The binder covered a surface of short strands and loops on the biotin carboxyl carrier protein of Corynebacterium, where exposed backbone edges ran alongside nonpolar side chains. All structures and effects on binding described here were computed, and none was measured in an experiment.

Target sequence: MGKNIAEQKHKEECDKVKTMFICAPFAGIVHYHVSPGQKIATGELVASVEAVKLEAPLVAPGPGVVAVVHYEDHVDVSGGDKLLELKEAE

Starting design, a 76-residue minibinder: SNHVHNFGGAIVIGPDMDEFKEYFKKMNKLVKELKKAVLEGDEEREEKVMKEIRELMKEMVEAAEKALAEAKRKNQ

This is the structural model for those sequences.
């Protein structure tokens, strides 16, 4: 055993991961379908926002990993509120 | 009757979110109008406002998809 940590840190500094925000389209109650750390695929349902006579299913725009879930499940949010942070893969 | 409307797609905002502020302002106003129409039992206004919400939602999704595609090109 004898790993050179400096070489591993060098490679990791070159990686850039784009953070994307999934936002509420309007005020309502958020329903989460994913958890922090969960790997997600393009088109996977990650959340929905329910308002009177409206429901907006929110899907992943690309593959990635759920980084942050901003609210508790079943709470009120406003239009424009950031619901999820996703780290885009590839 | 079928009173729940589904809107597909993701509303994705990258690090530059200023482009979407006006969309959210418009959407918030329309949802307030919808709630008022439902409270008053005004089904004609409810239907009109719902159509406006659907159209604005399509615009928001299309704008978000365009912004995401542009962001991907800048990273390549």
């Amino acid at each position: 055993m004898g790993k050179n940590i400096a070489e591993q840190k060098h490679k990791e500094e070159c990686d850039k991961v784009k953070t994307m925000f999934i936002c509420a389209p309007f005020a309502g109650i958020v329903h989460y379908h994913v958890s922090p750390g969960q790997k997600i695929a393009t088109g996977e349902l990650v959340a929905s926002v329910e308002a009177v006579k409206l429901e907006a299913p929110l899907v992943a725009p690309g593959p990635g990993v759920v980084a942050v879930v901003h609210y508790e499940d079943h709470v009120d949010v406003s239009g424009g509120d950031k619901l999820l942070e996703l780290k885009e893969a590839e | 009757s079928n009173h729940v409307h589904n809107f597909g797609g993701a509303i994705v905002i990258g690090p530059d979110m200023d482009e979407f502020k006006e969309y959210f302002k418009k959407m918030n106003k329309l949802v307030k109008e919808l709630k008022k129409a439902v409270l008053e039992g005004d089904e004609e206004r409810e239907e009109k406002v719902m159509k406006e919400i659907r159209e604005l939602m399509k615009e928001m999704v299309e704008a978000a998809e365009k912004a995401l595609a542009e962001a991907k090109r800048k990273n390549q």

The binder consisted of a long loop and two helices. Its loop made backbone hydrogen bonds with target Lys53, Glu55, Cys23 and Phe21, while its helices covered target Pro25, Phe26 and Val52 through Leu54. Each trial mutated the best binder so far, called the incumbent, and was compared with it.

## Trial 1: Positions 4, 7 and 12

Val4→Ile, Phe7→Leu and Val12→Ile together ranked higher than the start and were carried forward. In the binder's loop, position 4 kept target Glu55 but left Leu54, and position 12 kept target Pro61 but left Met20. Phe7 had touched target Leu54 and Ala56 and paired with the Glu55 backbone, whereas Leu7 had no stable partner. These thinner contacts did not explain the gain.

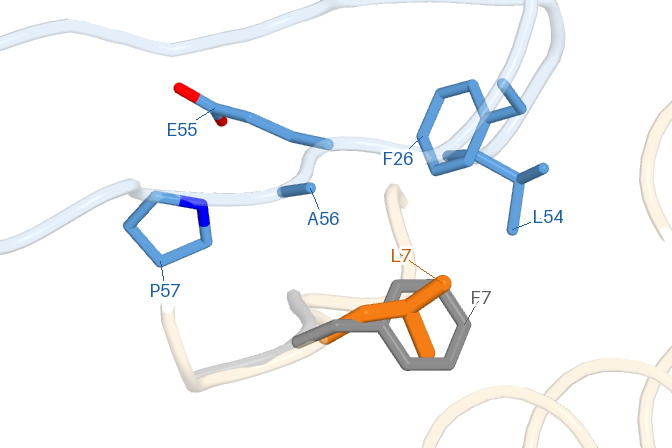
Phe7→Leu near target Phe26, Leu54 and Glu55, with the old side chain gray, the new one orange and target residues blue. These views use one predicted model apiece and draw its polar contacts as dashes; the text counts only contacts that most of the models share.

## Trial 2: Positions 7 and 57

Leu7→Glu with Met57→Thr ranked far lower and was discarded. Leu7 had lacked a stable contact, while Met57, in the binder's second helix, had rested on target Pro25. The variant could not be placed reliably. A charge near nonpolar surface or poorer cover for Pro25 could each have been responsible.

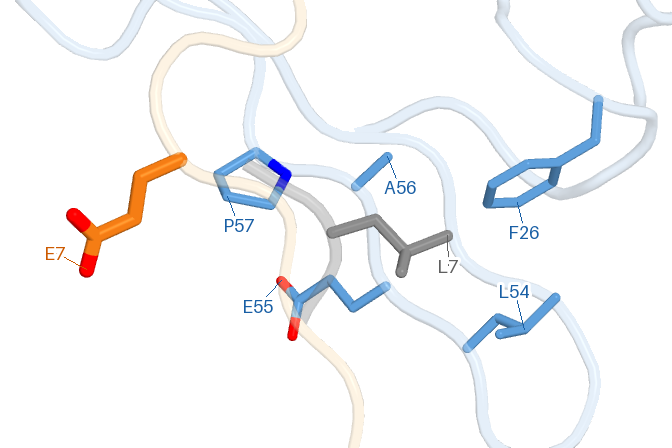
Leu7→Glu near target Phe26, Leu54 and Glu55, with the variant laid onto the earlier design's pose.

## Trial 3: Threonine at 13

Ile13→Thr ranked about level with the incumbent, which stayed. The isoleucine had paired with the backbone of target Phe21 and lain against Cys23; the smaller, more polar threonine held neither contact. This stretch of the binder's loop may have contributed little as it was then arranged.

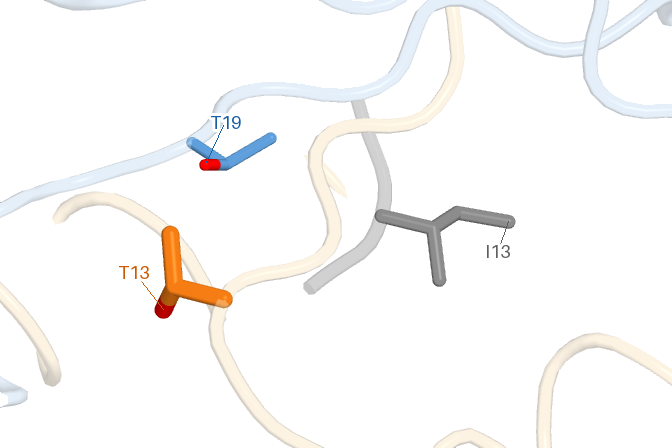
Ile13→Thr near target Thr19, with the old binder laid onto the new pose.

## Trial 4: Alanine at 13

Ile13→Ala ranked higher and became the incumbent. Position 13 traded target Phe21 and Cys23 for Ile22 and Pro61. Elsewhere, binder Ile4 reached target Lys53, binder Ala10 bonded to the backbone of target Pro57, and binder Ile11 met target Val59.

In this design, binder Leu7 lay against target Phe26, Leu54 and Ala56 and paired with Glu55, while binder Ile12 paired with target Cys23. A lone methyl group plausibly fitted where branched isoleucine and threonine could not, letting the loop settle along the target's strands.

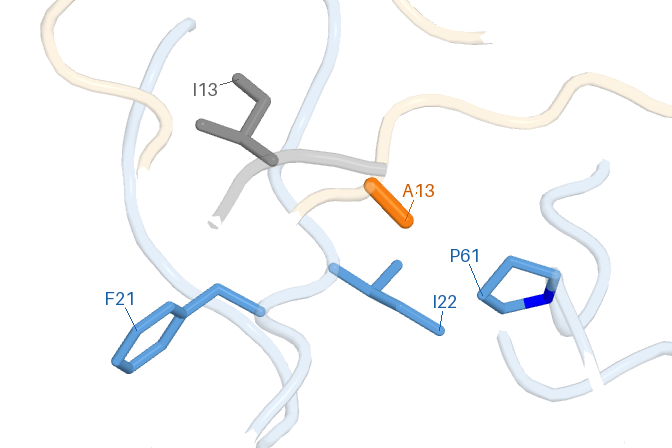
Ile13→Ala near target Phe21, Ile22 and Pro61, with the old binder laid onto the new pose.

## Trial 5: Positions 7 and 12

With Leu7→Ile and Ile12→Arg, the design ranked far lower. The binder shifted: position 7 exchanged its former partners for target Pro25, and binder His5 lost its backbone bonds to target Lys53 and Glu55. Position 12 left target Cys23, its arginine forming a salt bridge with Glu88 but approaching the like charge of Lys18. Either branching near the backbone at 7 or the new charge could have dislodged the loop.

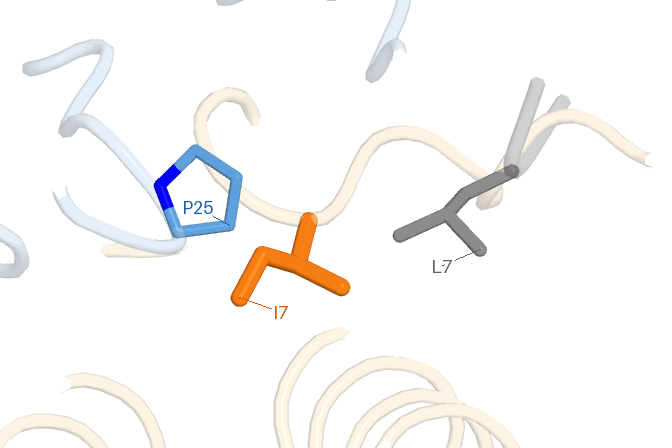
Leu7→Ile near target Pro25, with the old binder laid onto the new pose.

## Trial 6: Positions 4 and 46

Ile4→Phe and Glu46→Asn ranked lower as a pair. Phenylalanine touched target Lys53, as isoleucine had. Glu46, in the binder's second helix, had lain against that lysine and formed a salt bridge with it, but the shorter, neutral asparagine did neither. Binder Val38 also lost the lysine. The missing charge pair was a likely cause, although the bulkier ring could not be excluded.

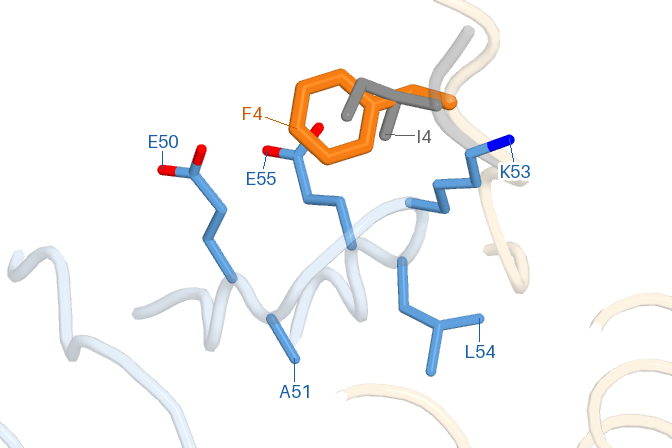
Ile4→Phe near target Lys53, Leu54 and Glu55.

## Trial 7: Positions 13, 17 and 35

The combination of Ala13→Lys, Met17→Gly and Lys35→Arg ranked far lower. In the binder's loop, position 13 lost target Ile22 and Pro61, and position 17 lost target Cys23; position 35, in the first helix, stayed on target Val52. The binder moved, breaking the backbone bonds of its His5. Lysine may have been too long for the alanine's site, and glycine may have loosened the loop, but their effects were not separated.

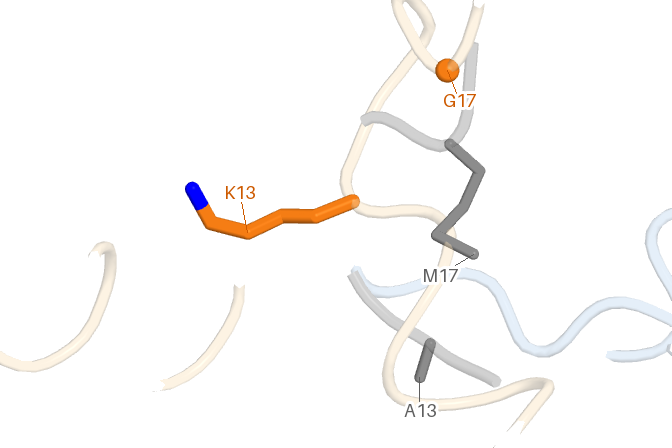
Ala13→Lys and Met17→Gly, with the old binder laid onto the new pose and no target residue close enough to draw.

## Trial 8: Position 5

His5→Asn left the ranking essentially unchanged and was not adopted. Both residues paired with the backbone of target Lys53 and Glu55. Asparagine replaced histidine's packing against Lys53 with a hydrogen bond to its backbone, and binder Ile12 picked up target Leu58. This loop position appeared to work mainly through its main chain.

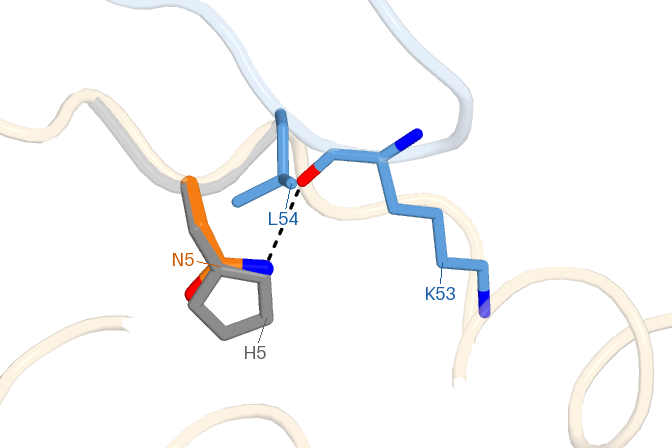
His5→Asn beside target Lys53 and Leu54.

## Trial 9: Positions 9 and 72

Gly9→Pro with Lys72→Arg ranked higher, and both mutations were kept. The loop glycine had only grazed target Pro57 and Val59, whereas proline sat against Val59. In the second helix, Arg72 donated a hydrogen bond to the backbone of target Pro61, where lysine had had no lasting partner. Proline's ring could have both supplied nonpolar surface and stiffened the loop, but this trial alone could not assign the credit.

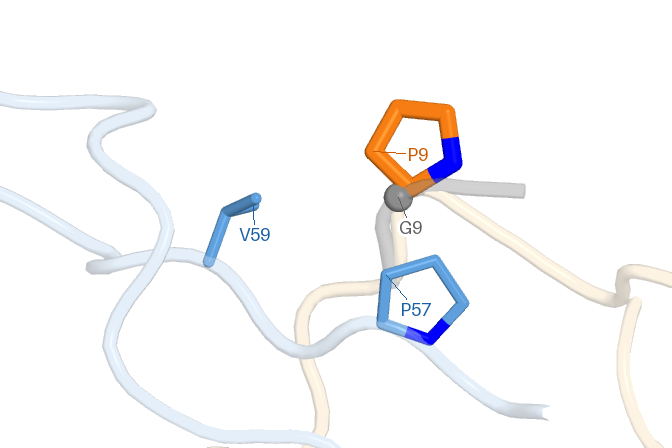
Gly9→Pro beside target Pro57 and Val59.

## Trial 10: Position 6

After Asn6→Ile the design ranked about the same, so asparagine remained. Isoleucine preserved the loop's contact with target Pro57 and added Glu55, but neighboring binder Leu7 lost target Phe26. The gain and loss may have offset each other.

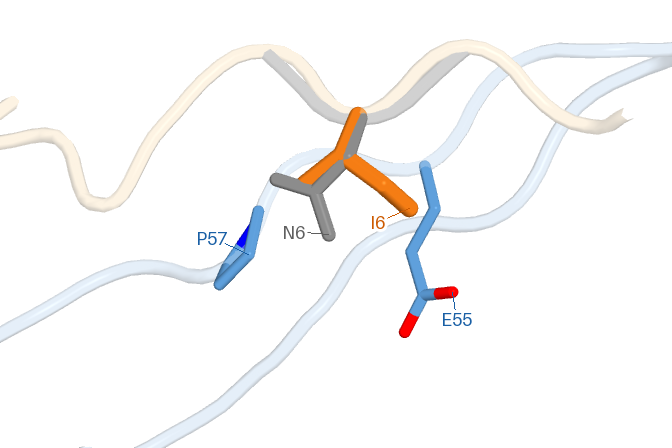
Asn6→Ile beside target Glu55 and Pro57.

## Trial 11: Positions 12 and 14

Ile12→Val and Gly14→Ile together ranked far lower. Both loop positions kept their backbone bonds, to target Cys23 and Phe21 respectively, and valine still touched Cys23. Binder His5 and Leu7 gained contacts, but binder Ala13, Phe24 and Leu34 lost target Ile22, Cys23 and Val52 respectively. Replacing flexible glycine with a branched residue may have strained the surrounding fit, though the shorter valine could also have contributed.

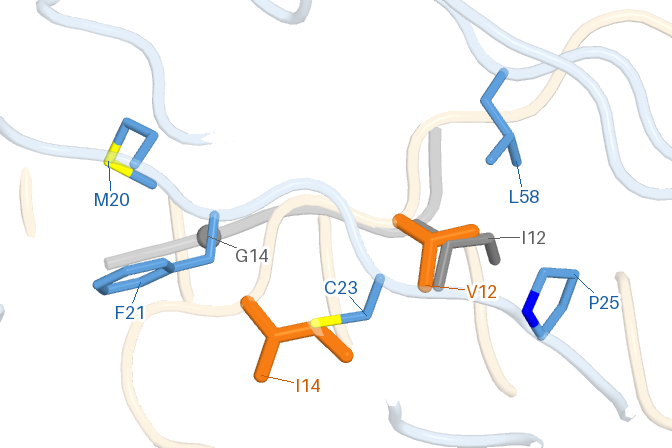
Ile12→Val and Gly14→Ile near target Met20, Phe21 and Cys23.

## Trial 12: Position 11

On its own, Ile11→Pro ranked far lower. Isoleucine had spanned target Val59 and Pro61, while proline reached only Val59. Binder Ile4 gained target Glu55, but binder Ala10 lost its backbone bond to target Val59. Proline restricts the conformation of the residue before it, so the mutation probably distorted the loop's pairing as well as reducing its packing.

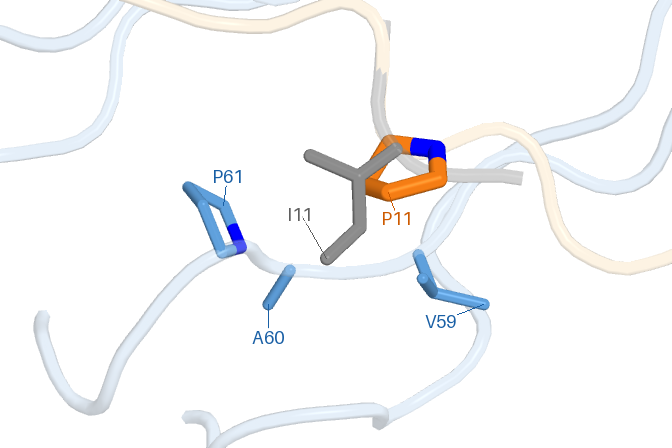
Ile11→Pro beside target Val59, Ala60 and Pro61.

## Trial 13: Positions 11, 16 and 35

A variant carrying Ile11→Pro, Asp16→Glu and Lys35→Arg ranked far lower than the incumbent. Proline lost target Pro61 and scarcely reached Val59. Loop position 16 had no settled contact before or after, and position 35 stayed on target Val52. Although binder Met57 gained target Phe26, binder Asn6, Ala10 and Ile12 lost interactions with target Pro57, Val59 and Cys23 respectively, again suggesting a disturbed loop.

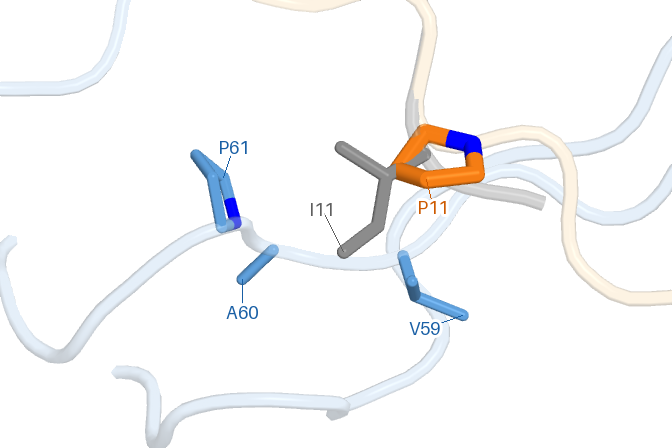
Ile11→Pro in the triple mutant, near target Val59, Ala60 and Pro61.

## Trial 14: Positions 11 and 16

Ile11→Pro with Asp16→Glu also ranked far lower. Proline held target Val59 without Pro61, position 16 remained free, and the same neighboring loop contacts disappeared. Arg35 was therefore unnecessary for the drop, and the proline shared by these variants was the simplest explanation.

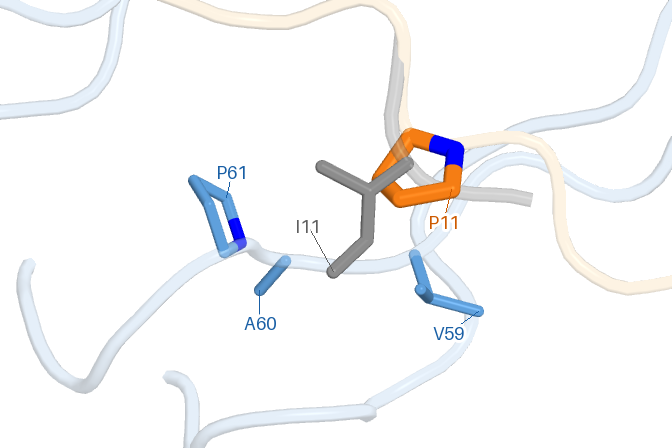
Ile11→Pro in the double mutant, near target Val59, Ala60 and Pro61.

## Trial 15: Position 72

The reversion Arg72→Lys ranked on a par with the incumbent, which kept its arginine. The hydrogen bond to the backbone of target Pro61 vanished at no evident cost. Because this variant retained Pro9, it pointed to Gly9→Pro as the main source of the gain in trial 9.

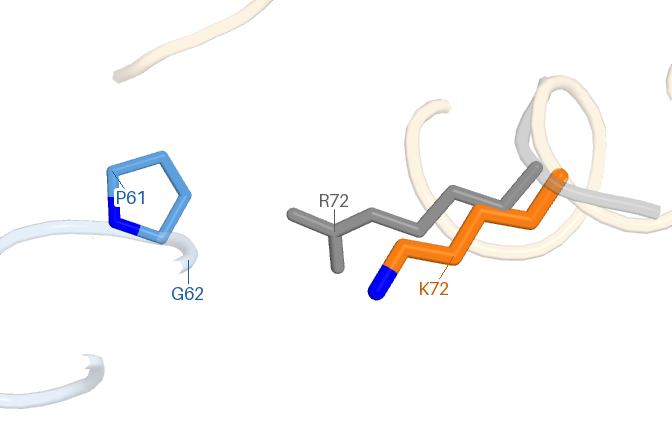
Arg72→Lys near target Pro61 and Gly62.

## Trial 16: Positions 24 and 35

With Phe24→Leu and Lys35→Ile in its first helix, the binder ranked far lower. The aromatic ring had covered target Cys23, Pro25, Gly79 and Gly80; leucine reached only Pro25 and Gly80. Position 35 still touched target Val52, but binder Leu34 no longer did, and binder Asn28 lost its hydrogen bonds to the backbone of target Ala27 and Gly79. Glycines leave the backbone exposed, and a broad, flat ring probably suited that surface better.

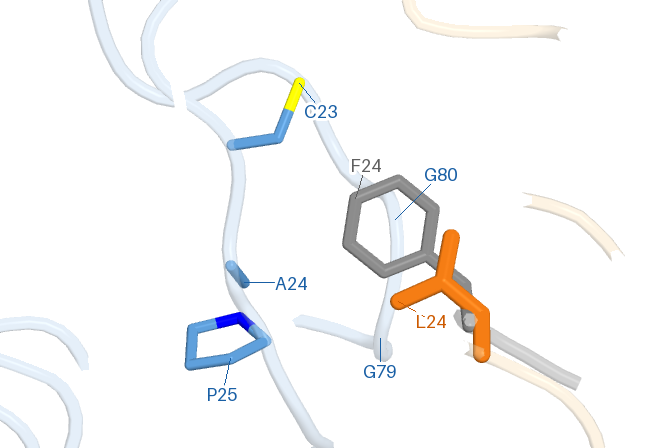
Phe24→Leu against target Cys23, Pro25, Gly79 and Gly80.

## Trial 17: Positions 24 and 75

Phe24→Leu paired with Asn75→Thr ranked far lower as well. Position 75, at the end of the second helix, only brushed target Lys18 in either form. Leucine again lost target Cys23 and Gly79, and binder Asn28 lost its hydrogen bonds. As in the preceding trial, new contacts from binder His5 and Leu7 to target Lys53 and Ala56 did not compensate. The repeated pattern implicated Phe24→Leu, although it was never tried alone.

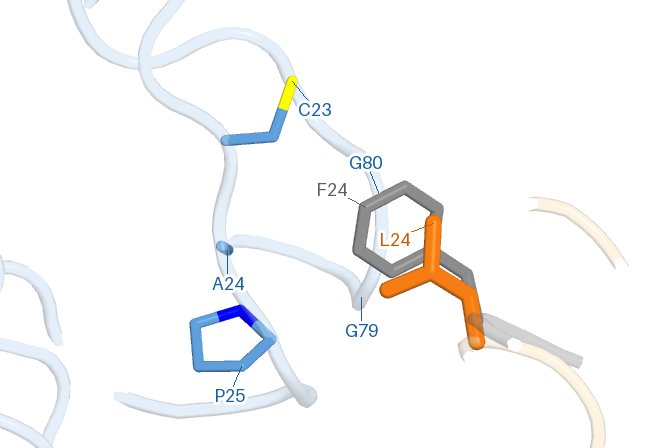
Phe24→Leu near target Cys23, Ala24, Pro25, Gly79 and Gly80.

## Trial 18: Positions 3 and 7

His3→Gln and Leu7→Arg gave a design that ranked far lower. Position 3 remained marginal, grazing target Lys53 and now Leu54. Leucine had nestled against target Phe26 and Leu54 and paired with Glu55, whereas arginine merely skimmed Pro57. Binder Met50 gained target Lys53, but binder Ile4 lost it and the backbone bonds of binder His5 broke. A long, charged side chain probably could not occupy leucine's nonpolar site.

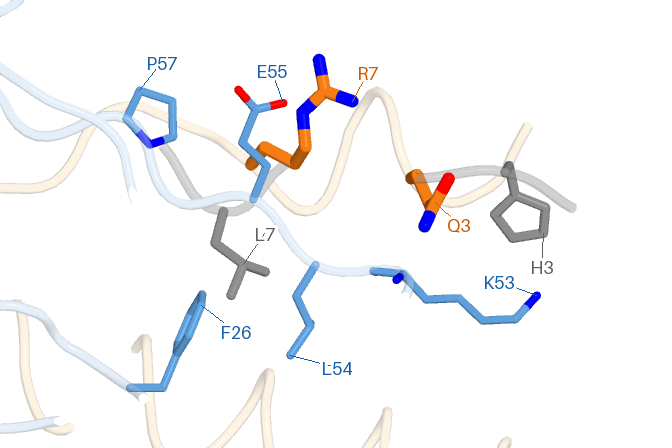
Leu7→Arg and His3→Gln near target Phe26, Lys53, Leu54, Glu55 and Pro57.

## The final design

The best design came from trial 9 and ranked far higher than the start, with a confidently predicted interface. It carried Val4→Ile, Phe7→Leu, Gly9→Pro, Val12→Ile, Ile13→Ala and Lys72→Arg.

Final sequence: SNHIHNLGPAIIAGPDMDEFKEYFKKMNKLVKELKKAVLEGDEEREEKVMKEIRELMKEMVEAAEKALAEARRKNQ

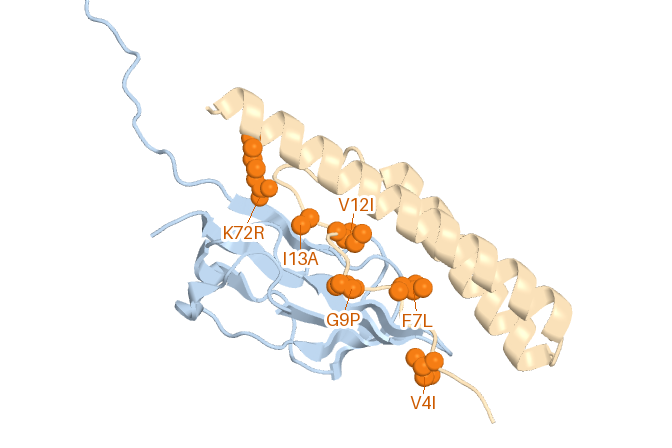
The whole final complex, with the target pale blue, the binder pale orange and side chains that differ from the start as orange spheres.

The predictions favored a loop that followed the target's backbone edges: binder residues 5 and 7 along target Lys53 to Glu55, residue 10 along Pro57 and Val59, and residues 12 and 14 along Cys23 and Phe21. The preferred binder side chains were leucine at 7 against target Phe26 and Leu54, proline at 9 and isoleucine at 11 over target Val59, and a small alanine at 13, probably with glycine at 14. Binder positions 5, 6 and 72 tolerated the alternatives tried.

On the helices, where the evidence came from combined mutations, the predictions favored an aromatic ring at binder position 24 over target Pro25, Gly79 and Gly80, and an acidic residue at 46 facing target Lys53. They disfavored proline at binder position 11 most clearly, along with variants that placed charge at 7, 12 or 13, added bulk at 14, or removed the ring at 24.